The target is a DUF2442 domain-containing protein from Salinarimonas.

Target sequence: MARPDAEYEDDEFDEAARRTEELRAAGYAVSAHYDHVREQIVVSLSDGTVMRIDPTRTRALNGAAAEDLAEIEIMGAGVILYWPRLDEGVSLSVMRERFPPEGGVRRHETGQ

Starting minibinder sequence: MKEAILEFVKNNRREFYRLIRTPDKDEFKELLRILVKLRKASAENPEAFKIVEEALVALFEKRDKKQ

Co-folded model of the target and the binder:
Amino acid sequence: MARPDAEYEDDEFDEAARRTEELRAAGYAVSAHYDHVREQIVVSLSDGTVMRIDPTRTRALNGAAAEDLAEIEIMGAGVILYWPRLDEGVSLSVMRERFPPEGGVRRHETGQ
Amino acid sequence: MKEAILEFVKNNRREFYRLIRTPDKDEFKELLRILVKLRKASAENPEAFKIVEEALVALFEKRDKKQ
Repeated sequence: MARPDAEYEDDEFDEAARRTEELRAAGYAVSAHYDHVREQIVVSLSDGTVMRIDPTRTRALNGAAAEDLAEIEIMGAGVILYWPRLDEGVSLSVMRERFPPEGGVRRHETGQ
Repeated sequence: MKEAILEFVKNNRREFYRLIRTPDKDEFKELLRILVKLRKASAENPEAFKIVEEALVALFEKRDKKQ
């Protein structure tokens, strides 16, 4: 007999949608490019802040050529960065932890 | 072609999730390449592409938690 009241809901669909919405609410990528002068990936976030990623400190990107780093796709509704020429992707949440966005870096600093 | 993949996802959401649930590393990279191409067709079927995007996010979070 099947599980009667379980309705066999696959919570994966609902959880995936809910989690994606949570991640987007924390700030999703609206654009990204490679800054050749500073040698950084620059990500503009939905809240107006900017995340600067150092590729030499990112396992998936370390050692990559500039022209490969310059080709970036924003995927996953703005919470995944993908480099098609490297076949590498990173989640924005992991990158945010390592490279906190500027514009929010004040952190209630008491500079006084 | 790209339209056919998005049509499959729209009409077979549960089966799509089962197919991508535990890809190995090579299958995961191939999926990403296909998804980039599907993005160019997303305007024709935005709801199906949203399903693909949500699944991708879930896969990345699962992979990142595994380290």

Every structure described here is computed, and every effect on binding comes from a calculation on the modelled interface, with no experiment behind it.

What happens with R63→H, in the binder's third helix? Computed binding goes down. The arginine donates a hydrogen bond to the backbone of the target's G89, whereas the histidine finds no lasting partner, probably because it is too short to span the gap. Contacts also shift elsewhere: the binder's R13 gains a salt bridge to the target's E9, for example, while its L35 leaves the target's M75. The starting sequence remains the working design.

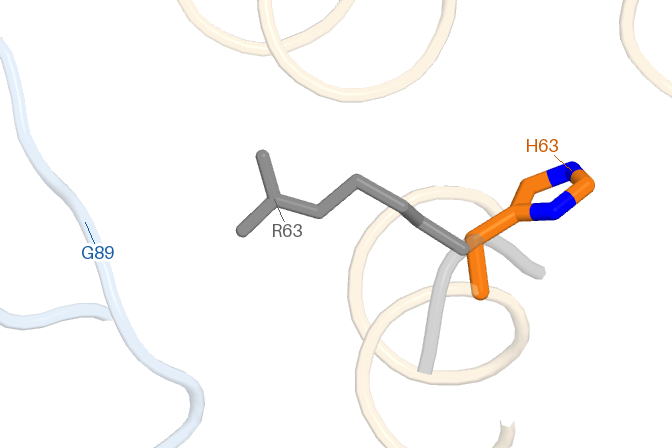
R63→H beside the target's G89, with the old side chain in gray, the new one in orange and the target in blue. Only one of the repeated predictions is pictured each time, with dashes for its possible hydrogen bonds; a bond that most other predictions lack is treated as absent in the text.

How does the binder respond to R13→G, in its first helix? This mutant lowers computed binding. R13 lies against the aromatic ring of the target's F13, and with glycine there the complex can no longer be modelled with confidence. Glycine has no side chain to cover the ring and also makes a helix more flexible, so either effect could be responsible. The swap is dropped.

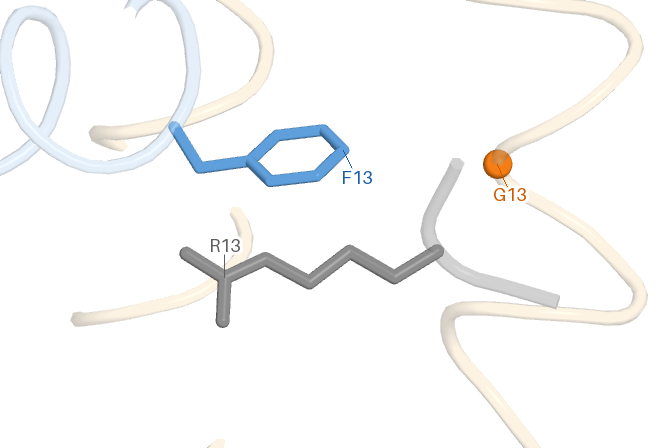
R13→G near the target's F13, with the mutant laid onto the earlier design's pose.

What about K29→R + R39→Y + E53→S + F60→W, spread over the second and third helices? Computed binding falls, and the binder has no reliable placement on the target. All four original residues work at the interface. K29 forms a salt bridge with the target's E88, and R39 forms one with its E73. E53 hydrogen-bonds to the backbone of the target's A77, and F60 rests on the target's I80, G89 and V90. Lost charges, shorter reach or a bulkier ring could each disturb this arrangement, but we cannot single out one swap. None is kept.

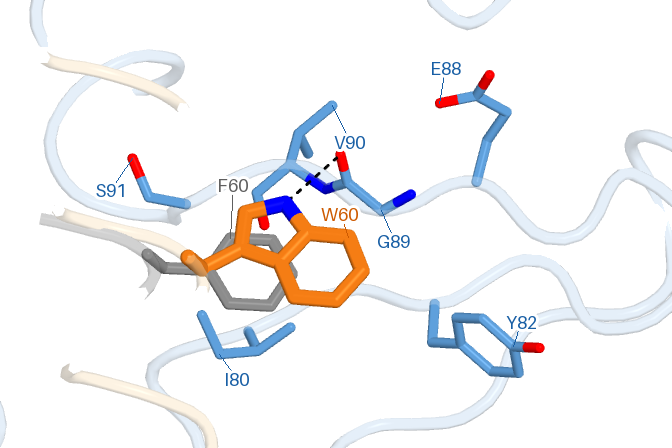
F60→W among the target's I80, Y82, E88, G89, V90 and S91.

Where does E54→P, in the third helix, take us? Computed binding goes up by a large margin. The glutamate lies against A16, A17 and T20 of a target helix, and the proline keeps the two alanines while letting go of T20. Alanines offer a charged group nothing to pair with, so a nonpolar side chain plausibly suits this patch better. Proline often disrupts helices, but the model accommodates it here.

Elsewhere, the binder's I51 reaches the target's F13, and the binder's R39 trades its salt bridge with the target's E73 for contact with M75. This mutant becomes the working design.

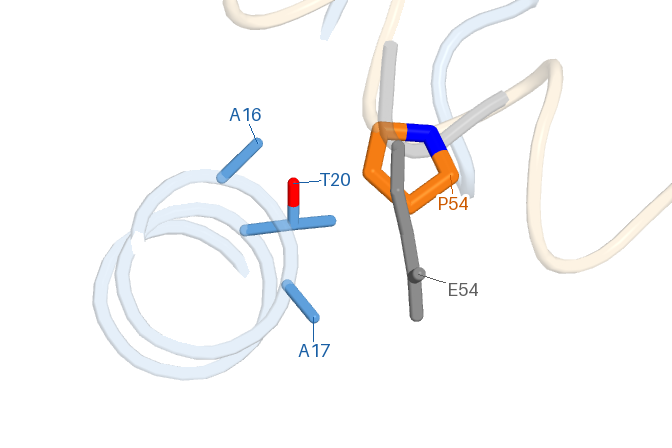
E54→P facing the target's A16, A17 and T20.

With that proline in place, what does R13→Q do? It sends computed binding down. The arginine sits against the target's F13, while the glutamine only grazes it. Arginine's long chain and flat, positive tip both suit an aromatic face, and the shorter, neutral glutamine seems to cover it less well in this setting. The working design keeps R13.

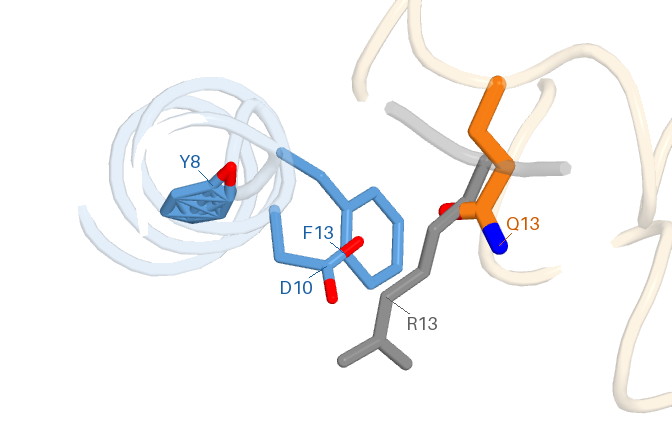
R13→Q with the target's Y8, D10 and F13.

How does E53→D, in the third helix, compare? Computed binding drops. Like the glutamate, the aspartate hydrogen-bonds to the backbone of the target's G76 and A77 and touches G76. What disappears is a hydrogen bond from the binder's R39 to the backbone of the target's I74. A side chain shorter by one carbon may need a small adjustment of the binder to hold the same loop, though the contacts do not establish that. E53 stays.

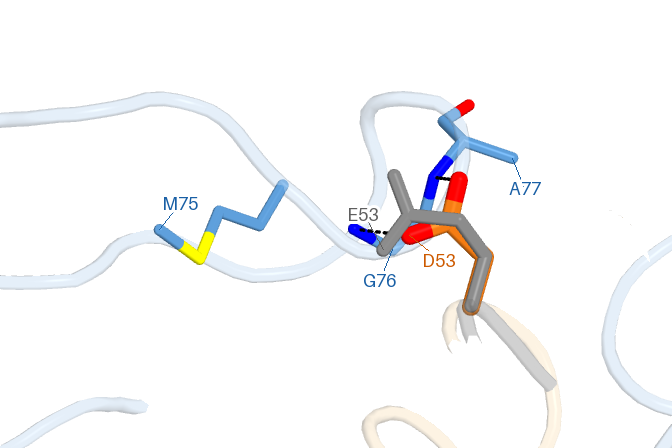
E53→D next to the target's M75, G76 and A77.

What follows from P54→M? Computed binding is about unchanged. Methionine covers the target's A16 and A17, as proline does, and extends to its F13. Meanwhile the binder's Y17 loses the target's A16, and the binder's V57 loses the target's T20. That two such different nonpolar residues perform alike suggests the earlier gain comes more from replacing glutamate than from proline's special shape. The working design retains P54.

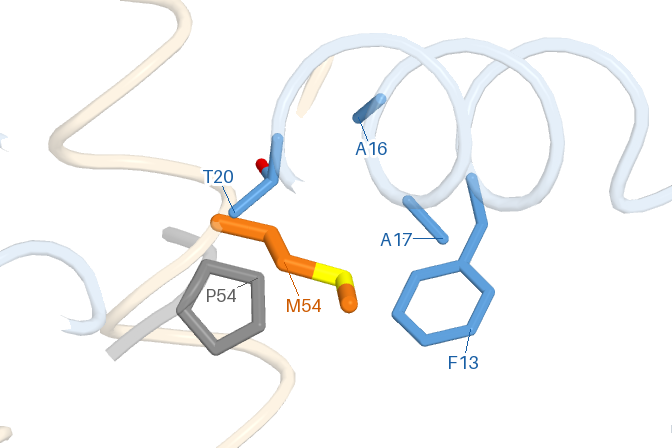
P54→M alongside the target's F13, A16, A17 and T20.

And what does methionine do one position earlier, in E53→M? Here computed binding goes down. The methionine nestles against the target's T20, G76 and A77, but it cannot replace the glutamate's hydrogen bonds to the loop backbone. The binder's R39 regains its salt bridge with the target's E73, without rescuing the mutant. Neighboring positions thus seem to have different needs: 54 faces methyl groups, while 53 faces backbone groups that welcome a polar partner. The aspartate has already shown that those bonds alone are not enough. We keep the glutamate.

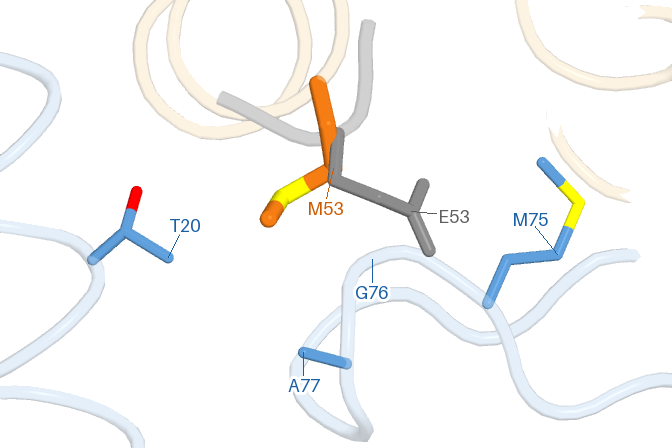
E53→M with the target's T20, M75, G76 and A77.

What is the effect of R14→Y + K29→Q + F60→P + E61→R, which involves all three helices? Computed binding goes down sharply, and the modelled arrangement becomes too uncertain to read new contacts from. In the working design, R14 has no regular partner, K29 engages the target's D87 and E88, F60 covers its I80, G89 and V90, and E61 pairs with its R19. Proline at 60 removes a large ring and may bend the helix, while arginine at 61 would set one positive charge against another. Both are reasonable suspects, but neither is tested alone. The whole set is discarded.

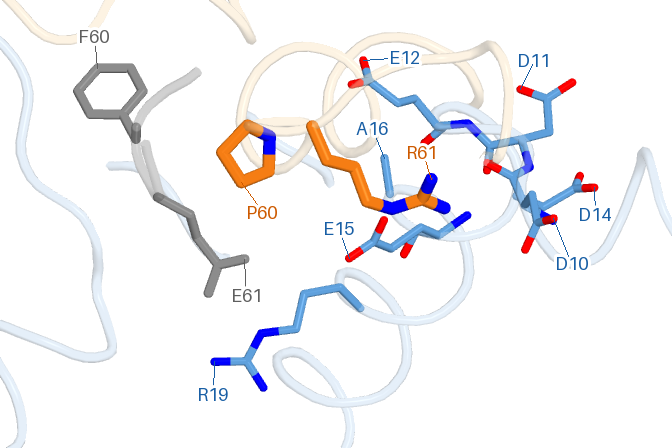
F60→P + E61→R laid onto the earlier design's pose, with target residues including E12, E15, A16 and R19.

How does R14→I + R33→H + F60→V + K62→E fare? Computed binding declines. Binder positions 14 and 62 hold no consistent contact before or after. H33 still reaches the target's D87, but through a hydrogen bond and close contact in place of arginine's salt bridge. V60 touches only the target's I80, giving up G89 and V90.

The binder also shifts on the target, so that its I5 and F16 meet the target's F13 as its R13 leaves. The smaller side chain at 60 and the lost charge pair at 33 may both contribute to the decline. The working design is unchanged.

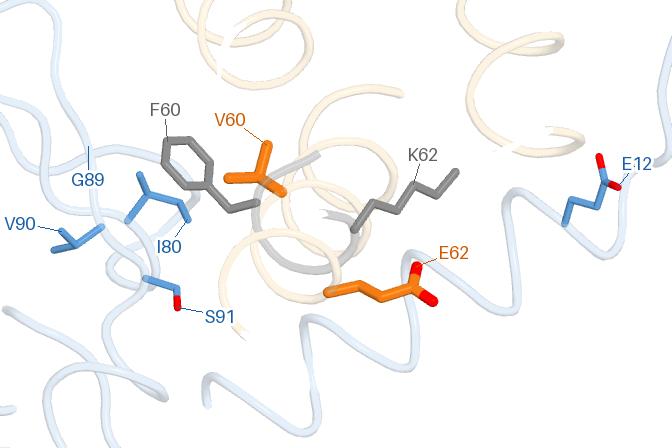
F60→V + K62→E with the target's E12, I80, G89, V90 and S91.

What comes of R13→Q + K40→R + F49→L + K66→M? Computed binding goes up. This time Q13 does lie against the target's F13. In the second helix, R40 forms a salt bridge with the target's E73, where the lysine had no stable partner. Positions 49 and 66, in the third helix, stay out of regular contact. The binder's E53 now also rests against the target's A77, while its R39 loses the bond to the target's I74 and its I51 leaves the target's F13.

The new salt bridge is an appealing explanation, since arginine reaches farther than lysine, but K40→R is not isolated. R13→Q alone lowered computed binding, so its companions apparently offset or change its effect. All four swaps enter the working design.

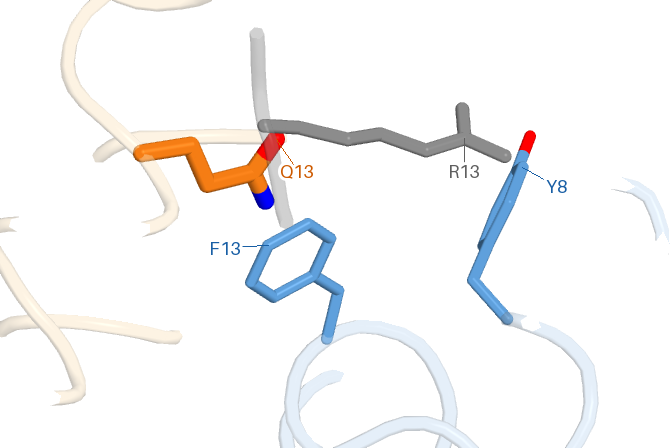
R13→Q beside the target's Y8 and F13.

From there, what does Q13→I + K29→R + E53→H + A58→L give? The result is lower computed binding, although the swapped positions look well served. I13 still touches the target's F13, R29 forms salt bridges with its D87 and E88, and H53 preserves the hydrogen bonds to the backbone of its G76 and A77. Position 58 has no settled contact as either alanine or leucine.

The visible losses lie elsewhere: the binder's R21 gives up its salt bridge with the target's E12, and the binder's E61 no longer lies along the target's R19. These may outweigh new contacts from the binder's K10 and I51 to the target's F13, but we cannot trace them to a particular swap. The mutant is set aside.

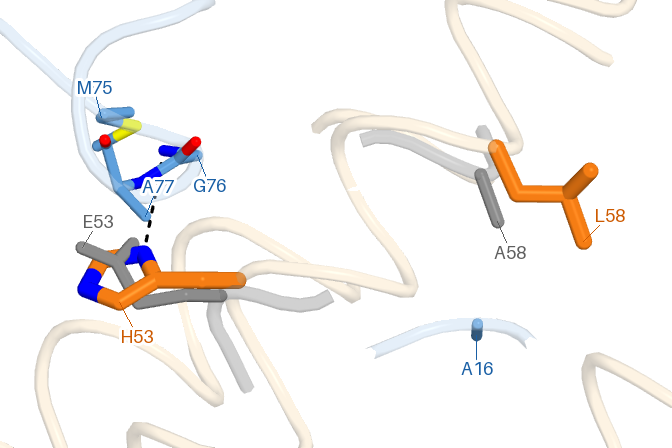
E53→H + A58→L near the target's A16, M75, G76 and A77.

What does P23→A do, in the loop between the first two helices? Computed binding rises. Neither residue has a persistent contact with the target, yet the binder's R39 recovers its hydrogen bond to the backbone of the target's I74. Alanine frees the backbone from proline's ring and may let the helices settle a little differently, though this indirect route is only an inference. A23 joins the working design.

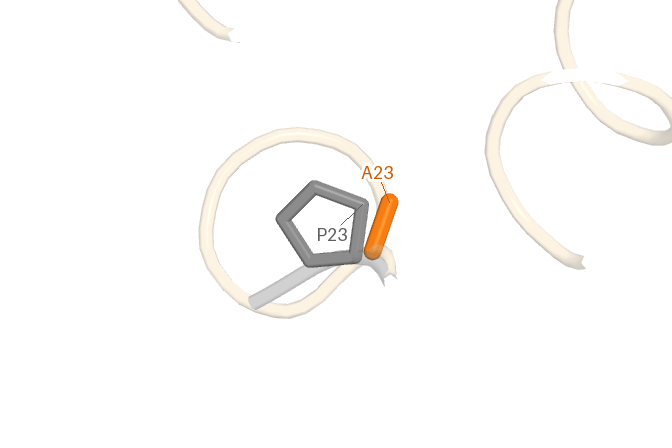
P23→A, with no target residue close enough to be drawn.

How about E27→T, early in the second helix? Computed binding holds about level. This position is away from the target with either side chain. The bond from the binder's R39 to the target's I74 disappears again, which warns us against explaining the previous gain by that bond alone. E27 is retained.

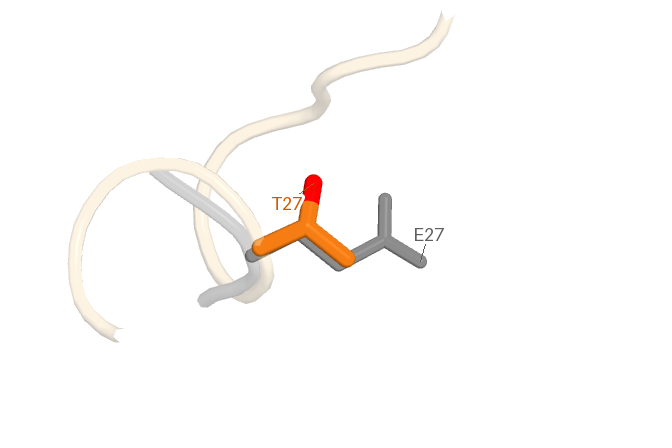
E27→T, with no target residue within drawing distance.

What happens when K29→Q is made by itself? There is little change in computed binding. Glutamine keeps the hydrogen bond to the backbone of the target's D87 but loses lysine's salt bridge with E88. Charge pairs exposed to water often contribute little, which may be the case here. It also makes this swap an unlikely sole cause of the steep fall in the earlier mutant that contained it. K29 stays.

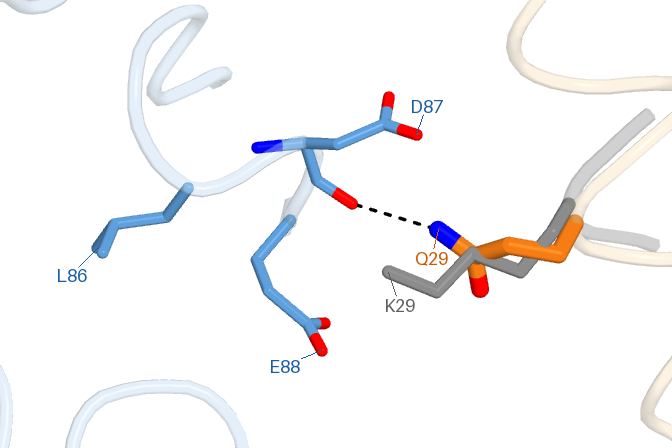
K29→Q beside the target's L86, D87 and E88.

What does E44→R, in the loop between the second and third helices, bring? Computed binding stays much the same. Neither side chain engages the target, so the reversed charge presumably has no partner close enough to matter. The swap is not carried forward.

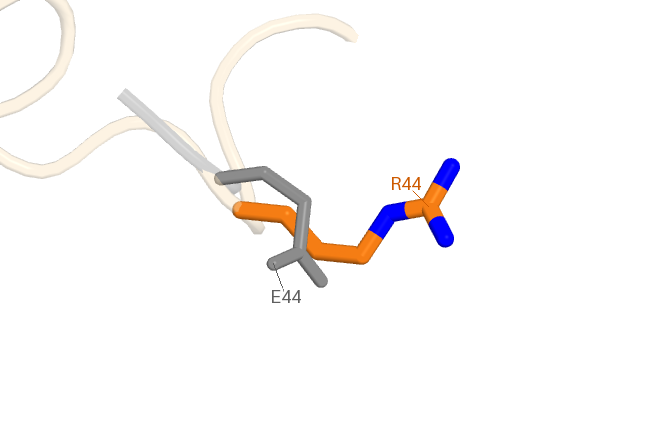
E44→R, with no target residue near enough to be shown.

The best design overall carries R13→Q + P23→A + K40→R + F49→L + E54→P + K66→M. Its computed binding is far above that of the start, and its interface is predicted with confidence.

Final sequence: MKEAILEFVKNNQREFYRLIRTADKDEFKELLRILVKLRRASAENPEALKIVEPALVALFEKRDKMQ

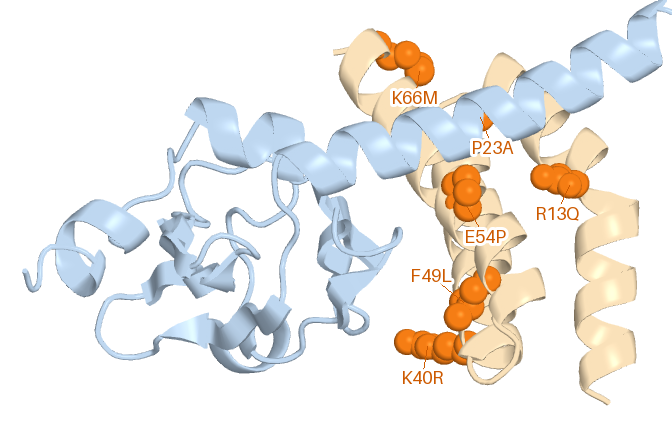
The whole final complex, with the target in pale blue, the binder in pale orange and the side chains that differ from the start as orange spheres.

So what does this target want from a binder? The predictions most clearly favor a nonpolar residue at binder position 54, over the target's A16 and A17, where proline and methionine serve about equally well. At 53 they favor glutamate, bonding to the backbone of the target's G76 and A77, over aspartate or methionine. At 63 they prefer arginine, which reaches the target's G89 backbone, to histidine. The target's F13 seems to need covering from position 13, by arginine or, with suitable accompanying swaps, glutamine. Phenylalanine at 60 looks worth keeping against the target's I80, G89 and V90, although its replacements all come in combinations.

The rest of the modelled interface is less directly tested. The binder's L32, V36, L56 and V57 supply nonpolar contact around the target's M75, V79 and Y82, and its Y17 lies along the target's E12, F13 and A16. Positive binder residues meet the target's acids, R14 with E9, R21 with E12, R33 with D87 and R40 with E73, while the binder's E61 pairs with the target's R19 and its D64 bonds to the target's S91. The charge at binder position 29 appears dispensable, the swaps at 27 and 44 matter little, and alanine is preferred to proline at 23.

The predictions argue against glutamate over the alanine patch, glycine at 13 and shorter side chains at 53 or 63. With less certainty, they also discourage proline or valine at 60 and a positive charge facing the target's R19.